Side-chain preferences of a nanobody at an acidic helix of a LysR-type protein

A glutamate, set among alanines and other acidic residues on an exposed helix, was the most distinctive feature of the site. It belonged to an HTH lysR-type domain-containing protein from an unclassified Candidatus Bathyarchaeota archaeon, the target for a nanobody (VHH) of 121 residues. Nothing was measured in a laboratory: every structure and every effect described here was computed.

Target sequence: MAGLRAKFKLWLELDDQPLLGEGGYALLRAIDEVGSIMAACRRLELSYRKAMYYLRKLEKRLGRKVVEAHRGGRGGGEARLTADGRALVEAYRAIREALEAALADVAPRVLSGLELQAQAP

Starting nanobody: QVQLVESGGGLVQPGGSLRLSCAASGITLRVIAMGWYRQAPGKQRELVARSYGSGLTDYADSVKGRFTISRDNDKSTVYLQMNSLKPEDTAVYYCNIITKDEEIGTAYQSWGQGTQVTVSS

Computed backbone of the complex, before any changes:
Amino acid sequence: MAGLRAKFKLWLELDDQPLLGEGGYALLRAIDEVGSIMAACRRLELSYRKAMYYLRKLEKRLGRKVVEAHRGGRGGGEARLTADGRALVEAYRAIREALEAALADVAPRVLSGLELQAQAP
Amino acid sequence: QVQLVESGGGLVQPGGSLRLSCAASGITLRVIAMGWYRQAPGKQRELVARSYGSGLTDYADSVKGRFTISRDNDKSTVYLQMNSLKPEDTAVYYCNIITKDEEIGTAYQSWGQGTQVTVSS
Repeated sequence: MAGLRAKFKLWLELDDQPLLGEGGYALLRAIDEVGSIMAACRRLELSYRKAMYYLRKLEKRLGRKVVEAHRGGRGGGEARLTADGRALVEAYRAIREALEAALADVAPRVLSGLELQAQAP
Repeated sequence: QVQLVESGGGLVQPGGSLRLSCAASGITLRVIAMGWYRQAPGKQRELVARSYGSGLTDYADSVKGRFTISRDNDKSTVYLQMNSLKPEDTAVYYCNIITKDEEIGTAYQSWGQGTQVTVSS
């Protein structure tokens, strides 16, 4: 079946509550790549206020800093991930990549053997 | 238009070594993983080794300790060092790459032409 595909969503939980999903991962990756929370928000089309709220909540739940930021001038501040933040992002990435590879191996075989009644458009 | 060019296969005695190379070109999407599969006559293609973008690696149980996957990021090349080769390692070895289109969330596999490895007295 051309066009039939499988996808998944991945999130990490702490104490049975969501902690880091695709959105949070994207934000932390962007901060690490561009070196600025404001610029990362612009790239991702996110509210700076919402992003800061998310980061503070994430850090409170972890009990650890995830982003190191310096107040900046007109171009915004400088920011980078802490060692703990980088470890969290890399853990998410590693799990995500393993799942993506597994899906690429399995989904075509399962879906190509599926007999659905084709419907002409 | 990903193209994978394999090399390094051949005939070798039991206990010998070979080093497979796979050069990738035409990559326009994010690379999830690069690796090697093999297929022996009458058998299904099986994963031998895989290197993820994260640096994580996977190996088939039958090759752990004997095979090592590595890559050269400068040329998008992946290598398989095969030591202590056994007759049951005889197969066609295929290079594989998994990429992902982040905009639509779809992963794709591309395959090389295969290179024959024969372990025989």

Residues were numbered sequentially along each chain, without an antibody numbering scheme. The glutamate was target Glu100, which the starting nanobody approached with CDR1 and CDR3, while CDR2 lay over target Glu97. All swaps were made in the nanobody, and each design was compared with its parent, the best design up to that point.

The first design combined p.Arg50Leu in CDR2 with p.Tyr108Leu in CDR3. Arg50 had packed against target Ala101 and formed a salt bridge with target Asp105, whereas Tyr108 had only grazed target Arg5. The model indicated a stronger interface, and both swaps were kept. Leu50 and Leu108 merely brushed target Ala101 and Ala104, respectively. Binder Gln109 gained packing against target Asp105, but binder Arg30, Tyr37 and Ile98 lost contacts with target Glu97, Asp105 and Ala104, in that order. The contacts did not explain the gain.

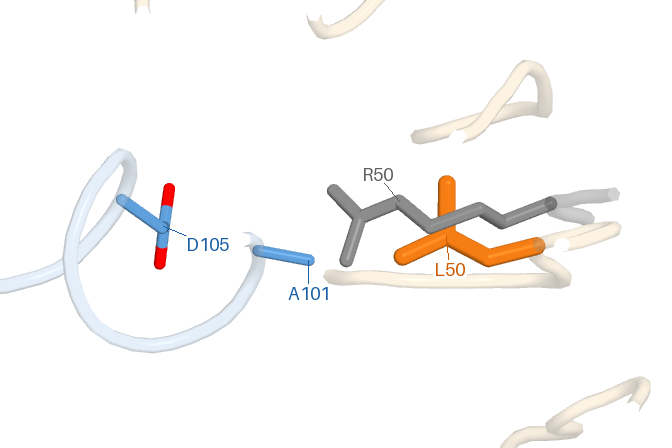
The p.Arg50Leu swap beside target Ala101 and Asp105, with the old side chain in gray, the new one in orange and target residues in blue. Each close-up shows one of several predicted models, with close polar atoms joined by dashes; only those that persist from model to model count as bonds in the text.

The second design carried p.Leu50Tyr, p.Gly53Leu, p.Ser54His and p.Leu108Val. Both parental leucines had been marginal contacts, but the Gly53 backbone had hydrogen-bonded to target Arg93 and Glu97, and Ser54 had packed against target Arg93 and Ala94 while bonding to Glu97 through backbone and side chain. These swaps were predicted to impair binding severely and were discarded. The model could not place the nanobody with confidence. Larger residues may have crowded the close approach of CDR2 to the helix, although no swap was tested alone.

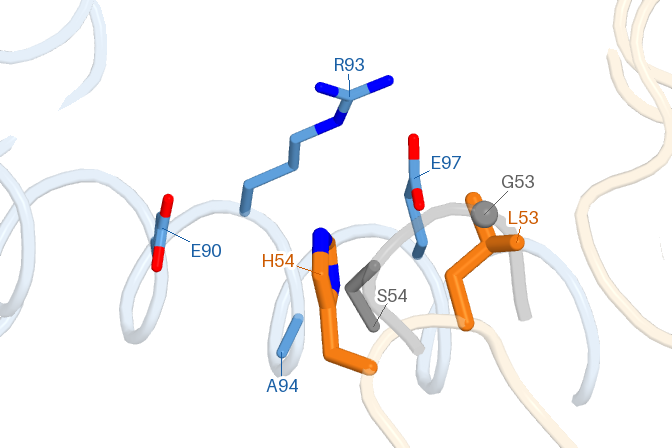
The p.Ser54His and p.Gly53Leu swaps near target Glu90, Arg93, Ala94 and Glu97.

The third design introduced p.Ile32Thr in CDR1 and p.Lys100Tyr, p.Gly105Lys and p.Ala107Pro in CDR3. Ile32 had rested on target Glu97 and Glu100, Ala107 had packed against Glu100, and Gly105 had skimmed target Lys7. Lys100 had formed a salt bridge with target Glu100 while lying near the like-charged target Arg96. Predicted affinity turned out higher, and this design became the parent. Thr32 kept the packing and added a hydrogen bond to target Glu100, against which Tyr100 also packed. Lys105 lay against target Lys7, and Pro107 covered target Glu100, Leu103 and Ala104. Binder Arg30 gained a salt bridge to target Glu100, and binder Gln109 exchanged its packing on target Asp105 for a hydrogen bond to the Ala104 backbone. A hydroxyl suited to the carboxylate, less repulsion and a stiffer CDR3 could each have contributed.

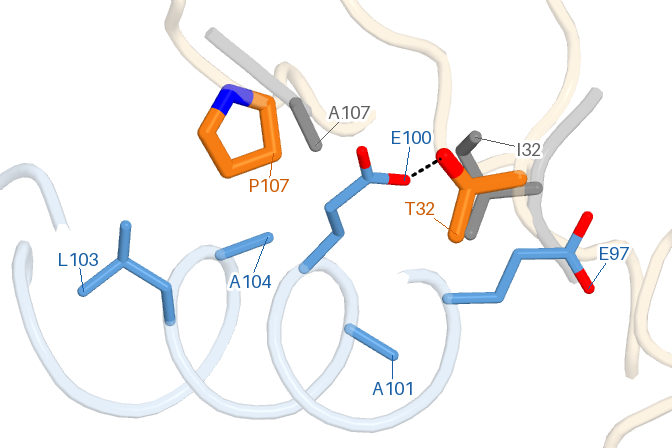
The p.Ile32Thr and p.Ala107Pro swaps with target Glu97, Glu100, Ala101, Leu103 and Ala104.

The fourth design comprised p.Thr32Arg, p.Tyr52Pro, p.Gly53Ile and p.Ser54Ala. All four parental residues had touched target Glu97, with Thr32 also bonding to target Glu100 and Tyr52 packing against target Ala98. The modelled nanobody held the target far more loosely than the parent did, and the swaps were dropped. No reliable binding mode emerged. The loss of the hydroxyls and aromatic ring, together with added bulk at 32 and 53, plausibly disrupted the fit around Glu97.

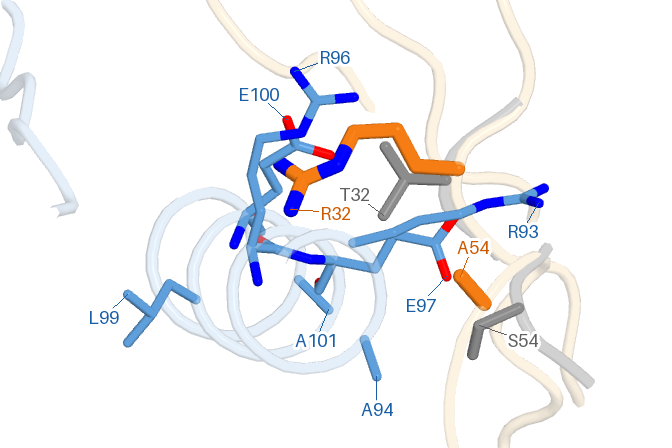
The p.Ser54Ala and p.Thr32Arg swaps, laid onto the parent's pose near target Arg93, Arg96, Glu97 and Glu100.

The fifth design contained only p.Gln109His, in CDR3, where the glutamine had packed against target Ala104 and hydrogen-bonded to its backbone. Here the swap sharply lowered predicted binding and was rejected. The complex had no dependable orientation, perhaps because a rigid imidazole ring fitted poorly where a flexible side chain had lain against the helix.

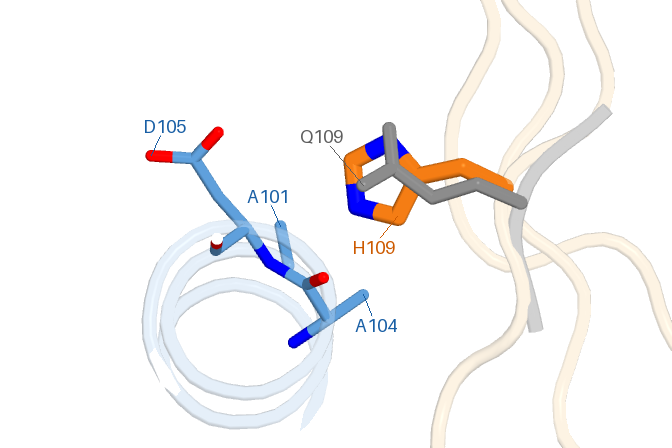
The p.Gln109His swap, laid onto the parent's pose beside target Ala101, Ala104 and Asp105.

The sixth design joined p.Arg30Tyr, p.Gly53Asn, p.Ile98Leu and p.Tyr100Asp. Arg30 and Tyr100 had engaged target Glu100 by a salt bridge and by packing, respectively; Gly53 had supplied its backbone bonds, and Ile98 had rested on target Ala101. According to the model, the interface was greatly weakened, so the parent stood. The placement was again uncertain. Removing a positive charge and adding a negative one beside Glu100 was a likely liability, though the other swaps could have shared the blame.

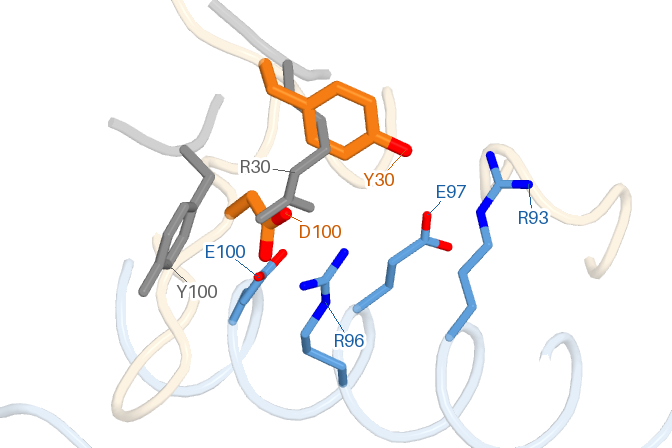
The p.Arg30Tyr and p.Tyr100Asp swaps, laid onto the parent's pose with target Arg93, Arg96, Glu97 and Glu100.

The seventh design made the CDR1 swap p.Val31Leu, at a residue that had scarcely reached target Glu97. It probably made no real difference to binding, as modelled, and was not retained. Leu31 was equally peripheral, which suggested that its extra carbon found little to pack against. Binder Gln109 lost its bond to the target Ala104 backbone without evident cost.

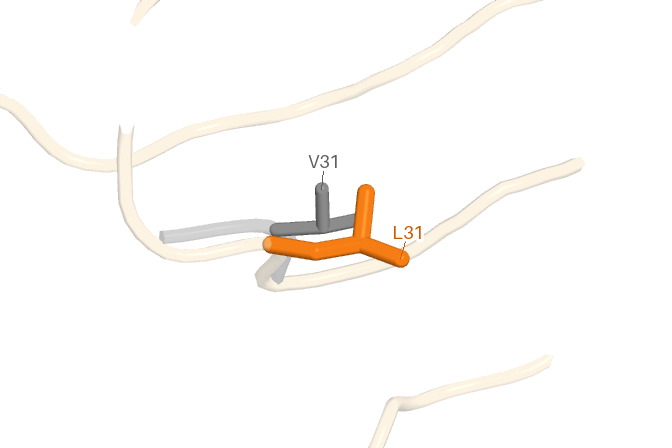
The p.Val31Leu swap, with no target residue close enough to be drawn.

The eighth design placed p.Glu102Pro in CDR3, where the glutamate had lightly touched target Arg96. Computed affinity turned out essentially unchanged, and the parent was kept. Pro102 made no lasting contact. Binder Ile104 gained packing on target Arg5, while binder Leu56 and Lys105 lost theirs on target Ala94 and Lys7. Position 102 apparently contributed little in this parent.

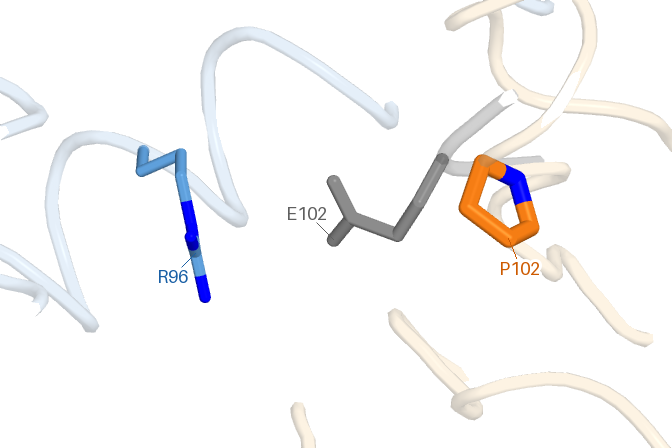
The p.Glu102Pro swap near target Arg96.

In the ninth design, p.Lys105Leu replaced the CDR3 lysine that had packed against target Lys7. The nanobody was then expected to grip the target much more loosely than its parent, and the swap was abandoned. No convincing complex was obtained. Since glycine had earlier been accommodated here, the trouble may have lain in putting a branched hydrophobic group near the charged target Lys7 and Glu22.

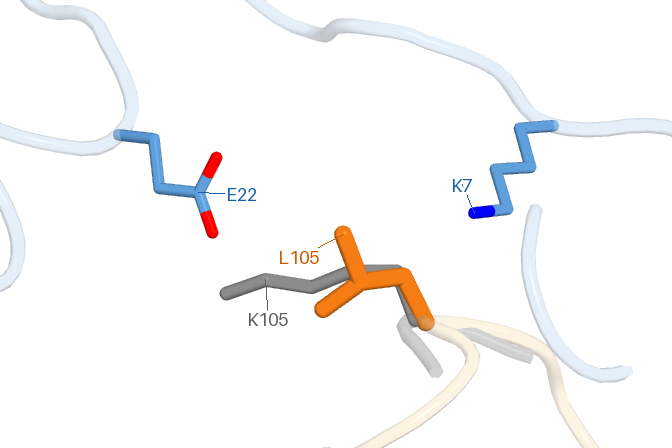
The p.Lys105Leu swap, laid onto the parent's pose near target Lys7 and Glu22.

The tenth design used p.Gln109Ser, removing the amide that had bonded to the backbone of target Ala104. Here predicted binding held steady, and the swap was not adopted. Ser109 made only glancing contact with Ala104. The hydrogen bond thus seemed dispensable, which pointed to size or shape as the difficulty with histidine.

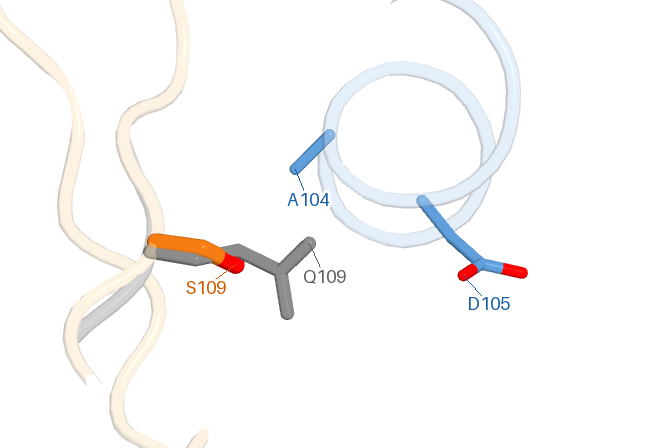
The p.Gln109Ser swap beside target Ala104 and Asp105.

The eleventh design introduced p.Thr106Gln in CDR3, where threonine had only brushed target Arg5 and Lys7. The model reported a strengthened interface, and this design became the parent. Gln106 packed against target Arg5 and hydrogen-bonded to the backbone of target Ala6. The longer side chain presumably let its amide reach this loop, outweighing the loss of the binder Ile104 backbone bond to target Lys7 and of binder Pro107 packing on target Glu100.

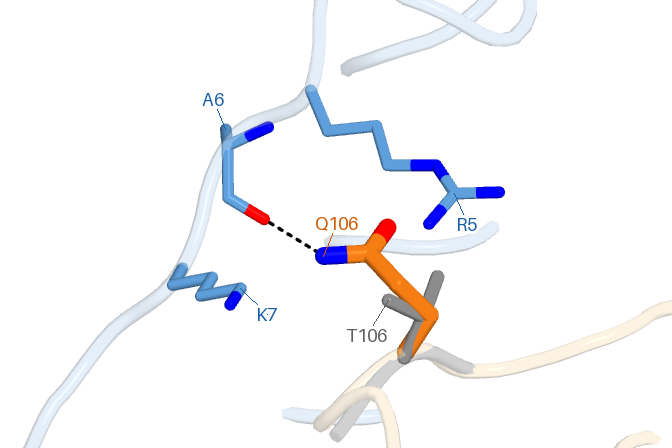
The p.Thr106Gln swap with target Arg5, Ala6 and Lys7.

The twelfth design paired p.Gly53Ser with p.Asp58Glu in CDR2. Gly53 had bonded through its backbone to target Arg93 and Glu97, while Asp58 had no persistent contact. The pair was predicted to make little difference to binding and was not carried forward. Ser53 preserved the backbone bonds and Glu58 remained unengaged, suggesting that position 53 had room for a small side chain.

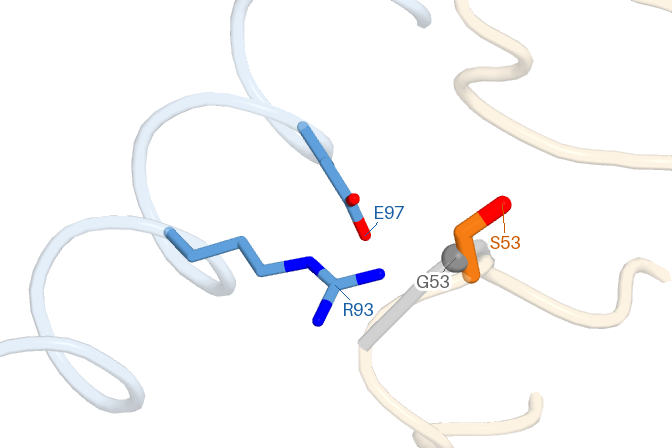
The p.Gly53Ser swap near target Arg93 and Glu97.

The thirteenth design combined p.Val31Leu, p.Leu50Lys, p.Tyr52Glu and p.Tyr100Phe. Val31 and Leu50 had been fringe contacts, Tyr52 had covered target Glu97, Ala98 and Ala101, and Tyr100 had packed against target Glu100. Modelled affinity turned out far lower, and the swaps were discarded. The nanobody adopted a different pose, in which Phe100 lay on target Lys9 and the other new residues had no stable contact. Repulsion between binder Glu52 and target Glu97 was a plausible cause, but was not isolated.

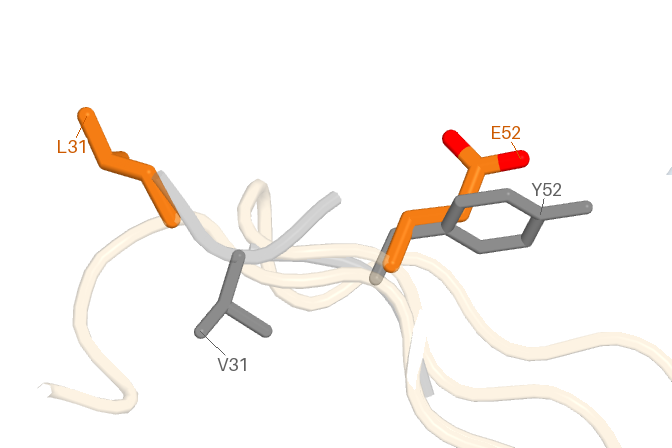
The p.Tyr52Glu and p.Val31Leu swaps, with the parent laid onto the new pose and no target residue close enough to be drawn.

The fourteenth design carried p.Val31Thr, p.Thr32Ile, p.Glu102Arg and p.Ile104Gln. Val31 had grazed target Glu97, and Ile104 target Arg5 and Lys7. Thr32 had hydrogen-bonded to target Glu100, and Glu102, although near target Glu22, had formed a salt bridge with target Arg96 in this parent. The predicted hold on the target was much looser than the parent's, and none of the swaps was kept. Ile32 retained the packing without the hydrogen bond, Thr31 and Arg102 made no consistent contact, and Gln104 bonded to target Arg5. Binder Pro107 regained target Glu100, while binder Lys105 lost its packing on target Lys7. The missing hydroxyl and the charge reversal near Arg96 may both have mattered.

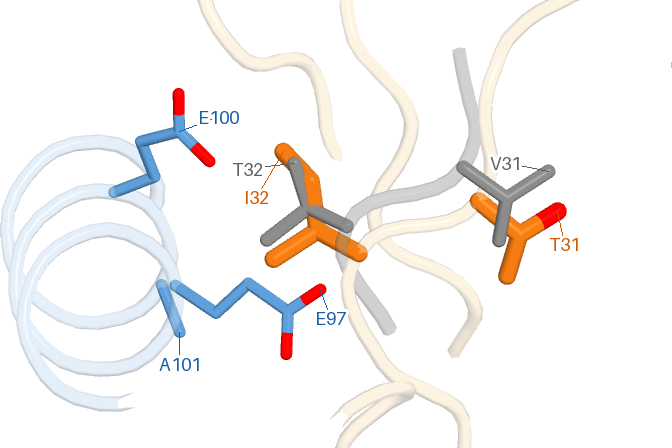
The p.Thr32Ile and p.Val31Thr swaps with target Glu97, Glu100 and Ala101.

The fifteenth design applied p.Gln109His to the current parent, whose glutamine still packed against and bonded to target Ala104. Here the swap again lowered predicted binding steeply and was rejected. The model settled on no trustworthy placement, consistent with a poor fit of the ring in either background.

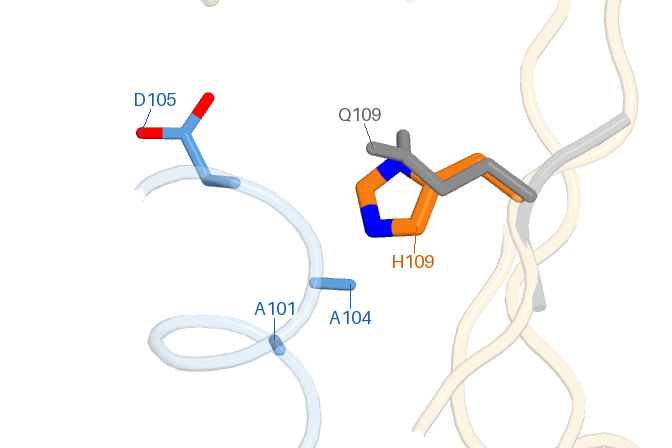
The p.Gln109His swap, laid onto the current parent's pose near target Ala101, Ala104 and Asp105.

The sixteenth design combined p.Thr32Asp and p.Pro107Glu. Thr32 had contacted target Glu97 and Glu100, and Pro107 had rested on target Leu103 and Ala104. The model pointed to a much weaker interface, and the parent was retained. The arrangement of the chains was left unresolved. Both swaps brought carboxylates toward an acidic helix, one of them over a nonpolar patch, which probably disfavored association.

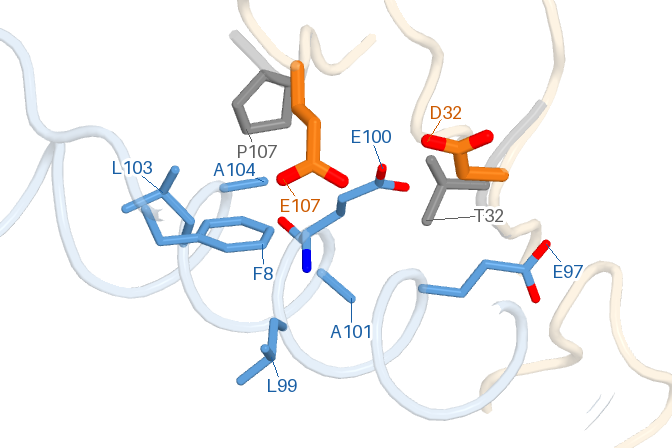
The p.Pro107Glu and p.Thr32Asp swaps, laid onto the parent's pose with target residues including Glu97, Glu100, Leu103 and Ala104.

The best design overall was the eleventh, carrying p.Ile32Thr, p.Arg50Leu, p.Lys100Tyr, p.Gly105Lys, p.Thr106Gln, p.Ala107Pro and p.Tyr108Leu. It was predicted to bind far better than the starting nanobody, although confidence in its interface was only moderate.

Final nanobody: QVQLVESGGGLVQPGGSLRLSCAASGITLRVTAMGWYRQAPGKQRELVALSYGSGLTDYADSVKGRFTISRDNDKSTVYLQMNSLKPEDTAVYYCNIITYDEEIKQPLQSWGQGTQVTVSS

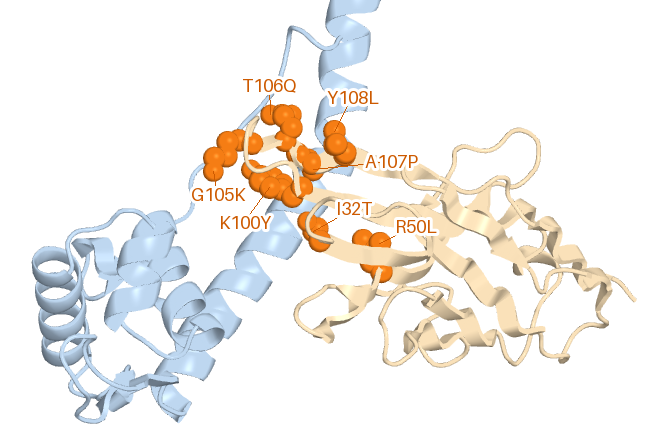
The whole final complex, with the target in pale blue, the nanobody in pale orange and side chains differing from the start as orange spheres.

The predictions favored a binder that met target Glu97 and Glu100 with hydroxyls, backbone bonds, aromatic packing and a positive charge. Binder Arg30, Thr32 and Tyr100 served Glu100, while binder Tyr52, a glycine or serine at 53, and Ser54 served Glu97. Nonpolar binder Ile98 and Pro107 covered target Ala101, Leu103 and Ala104. At the edge, binder Glu102 and Lys105 formed salt bridges with target Arg96 and Glu22, though the former was replaceable in an earlier parent, and binder Gln106 reached the loop at target Arg5 and Ala6. The clearest swaps to avoid were leucine at binder position 105 and histidine at 109, where glutamine and serine were both accepted. On the weaker evidence of combined swaps, the predictions also disfavored acidic residues at binder positions 32, 52, 100 and 107, and large side chains at 53 and 54.